The binder covers a largely hydrophobic helix near the N terminus of apolipoprotein M from Sauria, the acidic loop that follows it, and a neighbouring patch from much later in the chain. The binder itself is a helical miniprotein of 73 residues. Nothing here is measured: all structures and binding effects are computational predictions.

Target: MSGPWYYILYLYGVFVDAFSLCEDPVKLQASELNRDQETQGGSQYTYMTNIQCQNRTDRKEYLGRWLFVAAASASPSSLRTFTSLDSTLFNMTQSNNAEQLQLRAAIRLKTGQCVPKSWVYLLKEGSADLATEGRPHMKTELFSAKCQDSIIVQETDQDYHRILLYSRVLHPAEECIEDFKDKASCLGMEEFLLIPRTQDSCEFQDV

Starting design, the first running best: DALRRYAKSLSPKQGQKVMAPLFELILRAMAAEAAESGDEDAETEEEIEALVKEFKSMTPQEQNKEMKEFMAQ

The two are predicted to dock like this:
């Protein structure tokens, strides 16, 4: 082993660690534990460990109300529809059909106008991906974010590929938004849009 | 330790600016070692430049995977 290789390997080790942020993100599971897995004895140790991990990434973590904080993509055209948005609120609920989620949006435009929208996500067995009813080419994936009050949504369709940052709180810590930008940059998504939250959110009552 | 802390403070894009020269340095060190031992399969200058160009076109995530796979050999 030659002397220069000592320094090369040292530098490699130092800077490869800098890219640890670009590891594959933790994907939230759409499926829930069934009750039979909770009672098995011999697999109970492994199952209890899995329950603890799944409880941290439980389906409940993505249900409820979310504020639209930021978006990123490789192309400005993938974000163009978001440029007119202000305080936009989502509510993710589980339908009567356990294999469907309803996403309702209360969109506040910068003009002050409220626009209600809703769509249905389909839960597929054996897949963590969400399909969208009526849009067969659209894929939606949910990921944990650095901050516990935030979630990352990846949307892929024929015409666009983007990631979105949702938050439970109106003003997430700056480190949460910077982490999102860094994850976007790891994916080559240098187009970034911070969504304003300057107006009151619209109400869901009419939808 | 100070260098390690600096490296951890880099954004993915800033990390790319460091990783590409490091990748080239590694390639050239391997080529020099192979040529010194008389290996006829030592990479040429044109081959090195092509590999570096390809590496620079990758996303940070792709570069991370490529470097790890390359160094594991």
């Amino acid at each position: 082993m030659s002397g220069p290789w000592y320094y090369i390997l040292y530098l490699y080790g130092v800077f490869v660690d800098a890219f640890s942020l670009c590891e594959d993100p933790v994907k939230l599971q759409a499926s829930e534990l069934n009750r039979d897995q909770e009672t098995q004895g011999g697999s109970q140790y492994t199952y209890m460990t899995n329950i603890q991990c799944q409880n941290r990434t439980d389906r409940k973590e993505y249900l409820g109300r979310w504020l639209f904080v930021a978006a990123a993509s490789a192309s400005p055209s993938s974000l163009r529809t978001f440029t007119s948005l202000d305080s936009t609120l989502f509510n993710m609920t589980q339908s009567n059909n356990a294999e469907q989620l309803q996403l309702r949006a209360a969109i506040r435009l910068k003009t002050g106008q409220c626009v209600p929208k809703s769509w249905v996500y389909l839960l597929k067995e054996g897949s963590a991906d969400l399909a969208t009813e009526g849009r067969p080419h659209m894929k939606t994936e949910l990921f944990s974010a650095k901050c516990q009050d935030s979630i990352i949504v990846q949307e892929t369709d024929q015409d666009y590929h983007r990631i979105l940052l949702y938050s439970r709180v109106l003003h997430p810590a700056e480190e949460c938004i910077e982490d999102f930008k860094d994850k976007a940059s790891c994916l080559g998504m240098e187009e970034f849009l911070l969504i304003p939250r300057t107006q009151d959110s619209c109400e869901f009552q009419d939808v | 330790d100070a260098l390690r802390r600096y490296a951890k403070s880099l954004s993915p894009k800033q990390g790319q600016k460091v990783m590409a020269p490091l990748f080239e340095l590694i390639l050239r060190a391997m080529a020099a070692e192979a040529a010194e031992s008389g290996d006829e399969d030592a990479e040429t200058e044109e081959e090195i430049e092509a590999l570096v160009k390809e590496f620079k076109s990758m996303t940070p995530q792709e570069q991370n995977k490529e470097m790890k796979e390359f160094m594991a050999q």

## Variant 1: positions 16 and 33

The swaps are Q to N at position 16 and E to K at position 33, and predicted binding is weaker than that of the running best. Binder Q16 only grazes target F19, while binder E33 hydrogen-bonds to target W5. Lysine cannot accept that bond, which may matter, but the variant has no reliable placement to inspect. Both swaps are dropped.

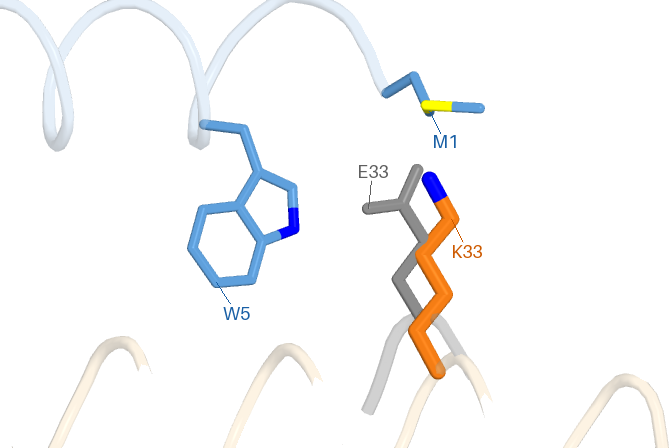
E to K at position 33 near target M1 and W5, with the old side chain gray, the new one orange and target residues blue. Dashes in these pictures mark polar contacts in a single prediction; the text counts only contacts that most of the models share.

## Variant 2: positions 15 and 64

With G to L at position 15 and N to L at position 64, the prediction improves greatly. In the binder's second helix, G15 hardly reaches target F19, whereas leucine rests on both A18 and F19. In its fourth helix, position 64 extends its contact from target F19 to S20, C22 and E23. Binder K8 also gains a salt bridge to target D17. Burying more hydrophobic surface plausibly helps, though neither leucine can be credited alone. Both are kept.

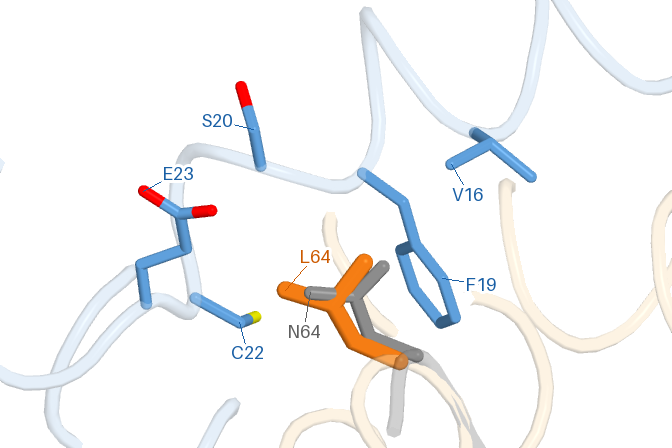
N to L at position 64 beside target V16, F19, S20, C22 and E23.

## Variant 3: positions 26 and 29

Introduced together, I to V at position 26 and A to G at position 29 are a predicted improvement for binding. Both shrink side chains in the second helix. Position 26 keeps target Y12 but releases I8, and position 29 nearly loses target W5. Binder L22 gains target F15, so the helix may settle differently, but the contacts offer no clear explanation. Both swaps carry forward.

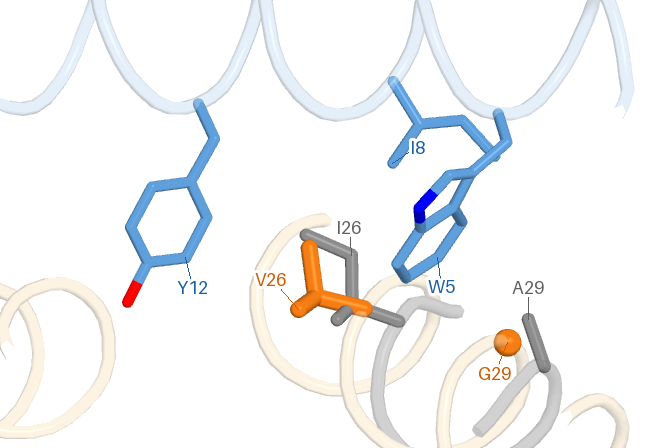
I to V at position 26 and A to G at position 29, with target W5, I8 and Y12.

## Variant 4: positions 59 and 61

If the binder takes T to P at position 59 and Q to A at position 61, the complex is expected to form far less readily. Binder T59 lies against target L187 and G188. Binder Q61 hydrogen-bonds to target D24 and the C22 backbone, and pairs backbone to backbone with C186. Alanine cannot make the side-chain bonds, and proline may distort the loop entering the fourth helix. No dependable pose emerges, and neither swap stays.

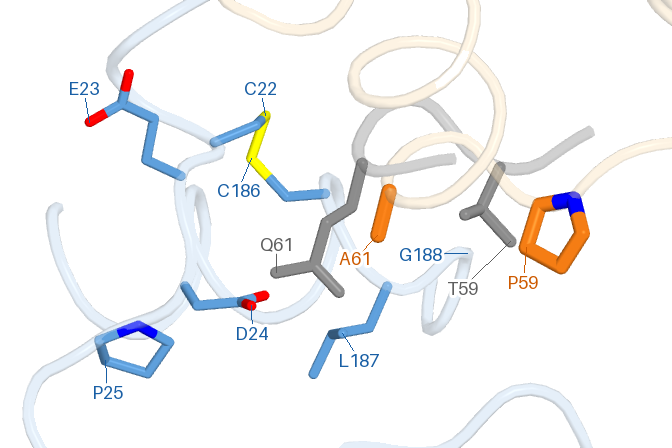
T to P at position 59 and Q to A at position 61, laid onto the earlier pose near target C22, D24, C186, L187 and G188.

## Variant 5: positions 8 and 15

Carrying K to R at position 8 and L to F at position 15, the modelled complex appears far less stable, with no trustworthy arrangement. Binder K8 pairs with target D17, and binder L15 nestles among target F15, A18 and F19. Charge and hydrophobicity are preserved, so the bulkier shapes may be the problem. The running best stands.

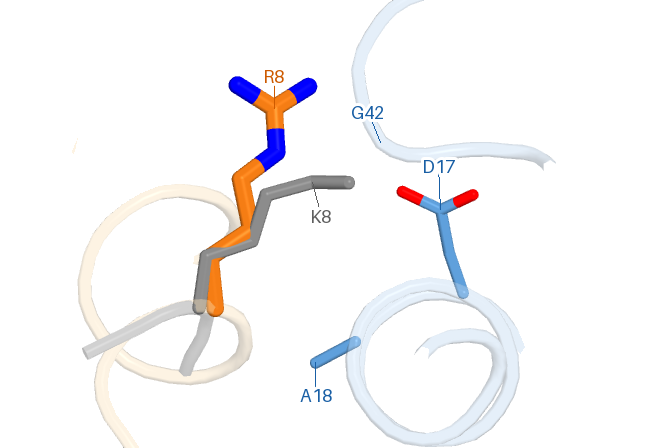
K to R at position 8, laid onto the earlier pose near target D17, A18 and G42.

## Variant 6: positions 13 and 64

Here the swaps are K to N at position 13 and L to P at position 64, and computed binding is far weaker. Position 13 only brushes target S185 and E190 either way. Proline at 64 loses target C22, and binder T59 leaves target L187 and G188. Lacking a backbone NH, proline probably disturbs the fourth helix. Both swaps are discarded.

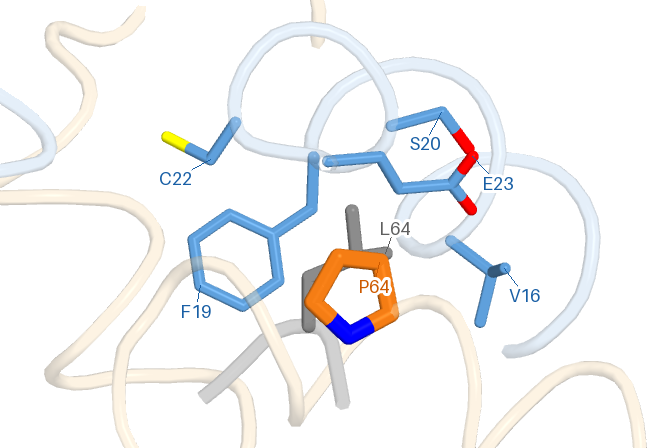
L to P at position 64 with target V16, F19, S20, C22 and E23.

## Variant 7: positions 1 and 51

For D to G at position 1 and L to R at position 51, the predicted binding improves. Neither position, at the binder's tip and in its third helix, touches the target steadily before or after, so contacts do not explain the gain. Both swaps are retained.

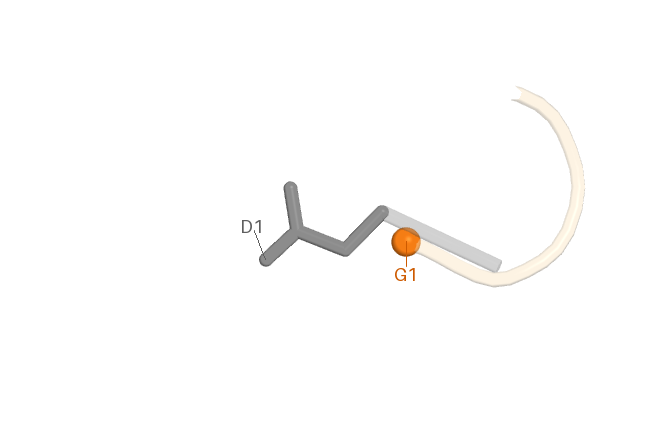
D to G at position 1, with no target residue close enough to draw.

## Variant 8: positions 11, 19, 33 and 64

Together, S to N at position 11, M to V at position 19, E to F at position 33 and L to N at position 64 are predicted to benefit binding. Binder N11 just reaches target D182, V19 keeps target F19 but loses F15, and F33 has no steady partner. Position 64 retreats to target F19 alone, while binder K68 gains target V16. These mostly reduced contacts leave the gain unexplained. All four swaps go forward.

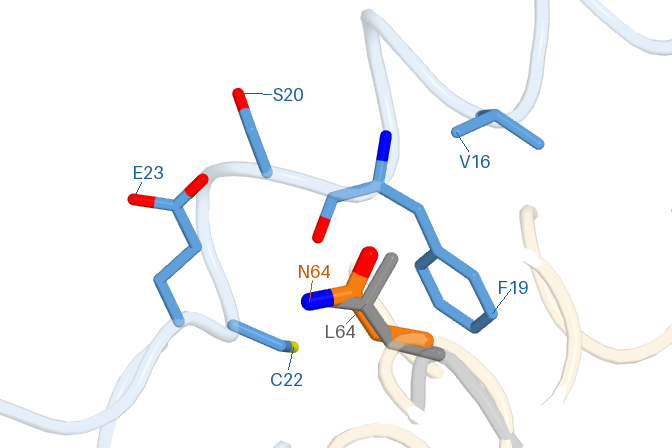
L to N at position 64 near target V16, F19, S20, C22 and E23.

## Variant 9: positions 7 and 68

Given A to W at position 7 and K to Y at position 68, the complex should form far less readily, and the prediction finds no convincing placement. Binder A7 sits against target F15, where tryptophan may not fit. Binder K68 forms a salt bridge with target E23, which uncharged tyrosine cannot replace. Neither swap is kept.

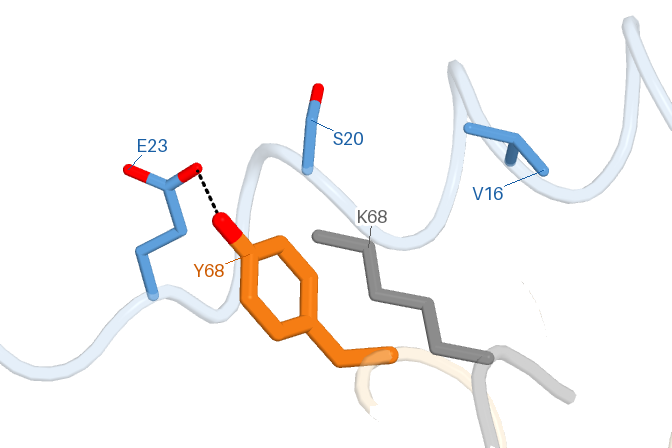
K to Y at position 68 beside target V16, S20 and E23.

## Variant 10: positions 11 and 18

With N to Q at position 11 and V to L at position 18, the modelled complex looks far less stable and its pose is uncertain. Binder N11 is marginal to the interface, but V18 leans on target F15. A longer side chain might crowd that ring, although the swaps cannot be separated. Both are set aside.

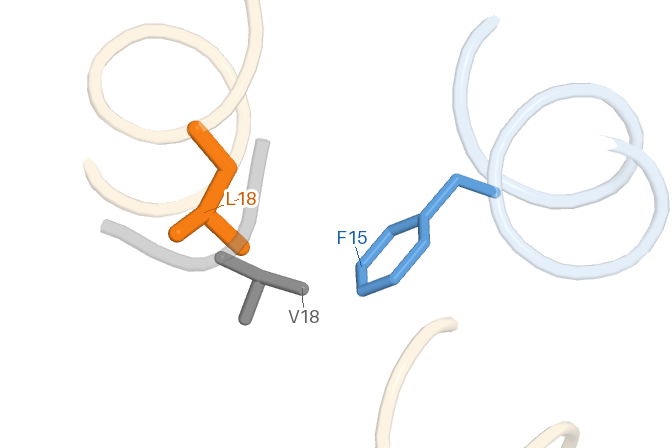
V to L at position 18 next to target F15.

## Variant 11: positions 18 and 61

This variant has V to P at position 18 and Q to S at position 61, and its predicted binding is far weaker, with no secure pose. Proline could kink the second helix where it meets target F15. Serine is probably too short to reach target D24 as glutamine does. The running best is unchanged.

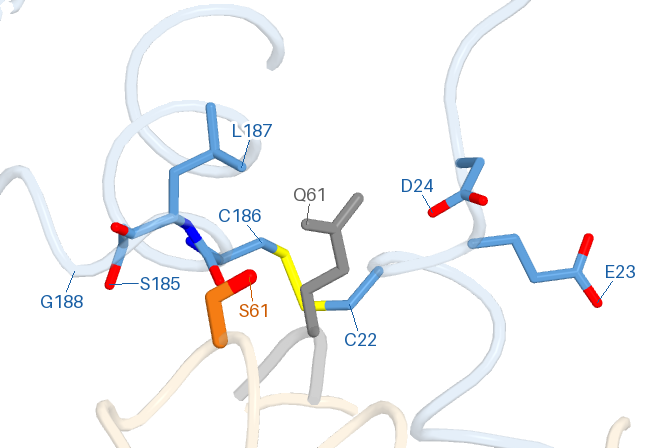
Q to S at position 61, laid onto the earlier pose near target C22, D24 and C186.

## Variant 12: position 67

For M to K at position 67 alone, the binding prediction worsens greatly. Binder M67 lies across target Y12, V16 and F19, and its backbone hydrogen-bonds to Y12. Lysine keeps only V16, bonding to that residue's backbone. The likely cost is exchanging nonpolar contact with two aromatic rings for a charge in a greasy site. Methionine stays.

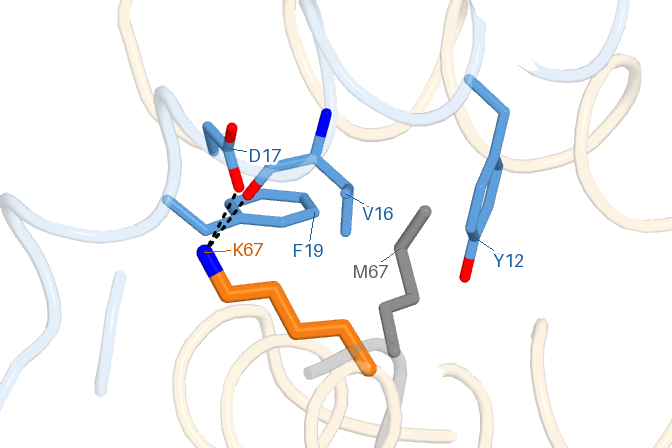
M to K at position 67 among target Y12, V16, D17 and F19.

## Variant 13: positions 7, 61, 63 and 64

Combined, A to L at position 7, Q to R at position 61, Q to A at position 63 and N to F at position 64 are a large predicted setback. Binder L7 adds target A18, R61 forms a salt bridge with target D24, A63 keeps target F19, and F64 spreads from target V16 to E23. However, binder L3 loses target Y10 and V14, and binder L15 loses target F15. Local gains may come at the expense of the overall fit, with no single swap identifiable as the cause. None is adopted.

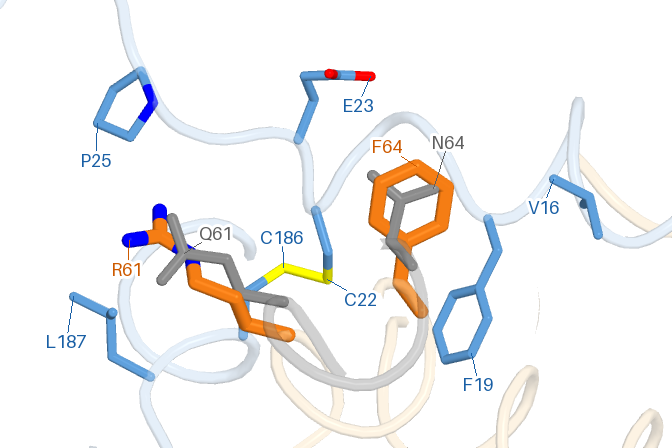
Q to R at position 61 and N to F at position 64, with target V16, F19, C22, E23 and C186.

## Variant 14: positions 12 and 67

After P to A at position 12 and M to I at position 67, the complex is expected to form less readily. Binder P12 bridges target L21 and C22 to D182, S185 and C186, while alanine retains only S185 and C186. Isoleucine at 67 stays hydrophobic but, like lysine, loses target Y12. Either loss could contribute, and both swaps are dropped.

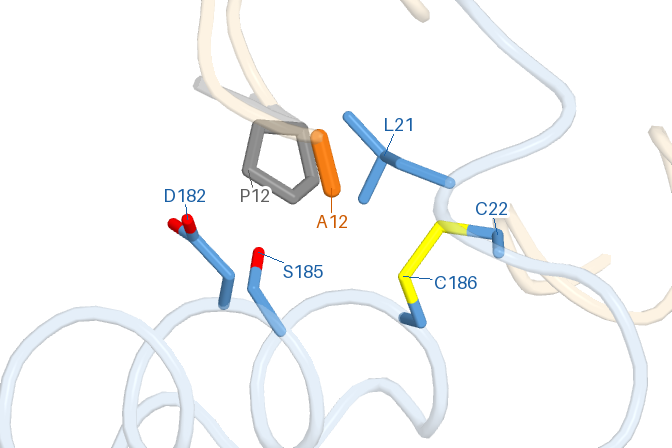
P to A at position 12 with target L21, C22, D182, S185 and C186.

## Variant 15: positions 7 and 13

Bearing A to Q at position 7 and K to I at position 13, the computed complex appears far less stable and cannot be placed reliably. Glutamine brings a larger, polar group toward target F15, and isoleucine removes a positive charge beside target E190. Either could be unfavorable. Neither carries forward.

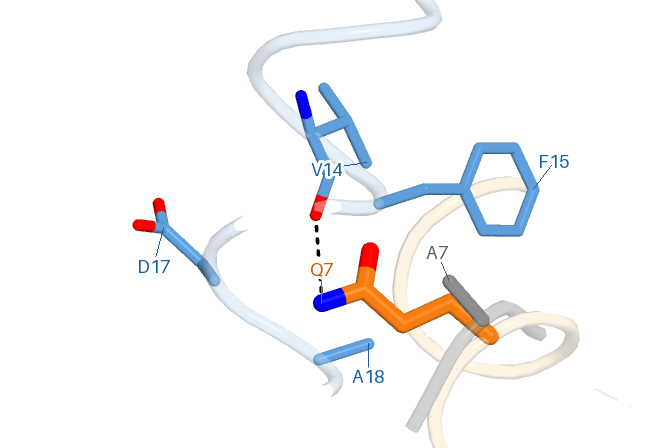
A to Q at position 7 near target V14, F15, D17 and A18.

## Variant 16: position 64

The swap is N to Y at position 64, and predicted binding is stronger than that of the running best. Asparagine touches only target F19. Tyrosine covers target V16, F19, S20, C22 and E23 and hydrogen-bonds to E23, while binder K68 gives up V16. A ring with a polar tip seems to suit this border between greasy helix and acidic loop. Phenylalanine covers the same residues in variant 13, but its companion swaps obscure how much the hydroxyl matters. Tyrosine is kept.

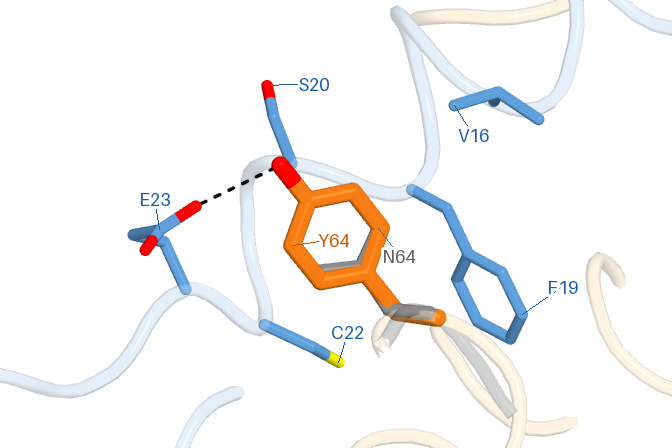
N to Y at position 64 against target V16, F19, S20, C22 and E23.

## What this target wants

Variant 16 is the overall best, predicted to bind far better than the start and with a confidently modelled interface.

Final design: GALRRYAKSLNPKQLQKVVAPLFELVLRGMAAFAAESGDEDAETEEEIEARVKEFKSMTPQEQYKEMKEFMAQ

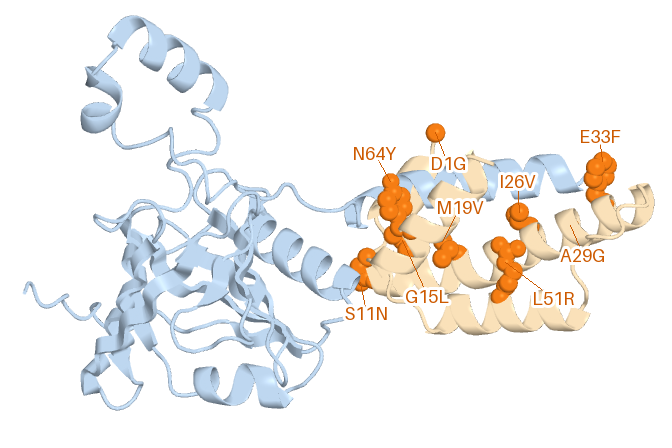
The final complex, with the target pale blue, the binder pale orange and side chains that differ from the start as orange spheres.

The predictions favor close-fitting nonpolar side chains along the target's helix. Binder A7, L15, V18 and L22 surround target F15, and binder P12 spans the junction around target C22 and C186. Single swaps give the firmest evidence, favoring methionine over lysine at position 67, against target Y12, V16 and F19, and tyrosine over asparagine at position 64.

At the acidic rim, the favored design uses polar partners: binder K8 for target D17, binder Y64 and K68 for target E23, and binder Q61 and K65 for target D24.

The predictions discourage charge at position 67 and, more tentatively because these swaps come in combinations, extra bulk at positions 7, 15 and 18, proline at 18, 59 or 64, and replacement of P12 or Q61. More contacts alone do not guarantee better predicted binding.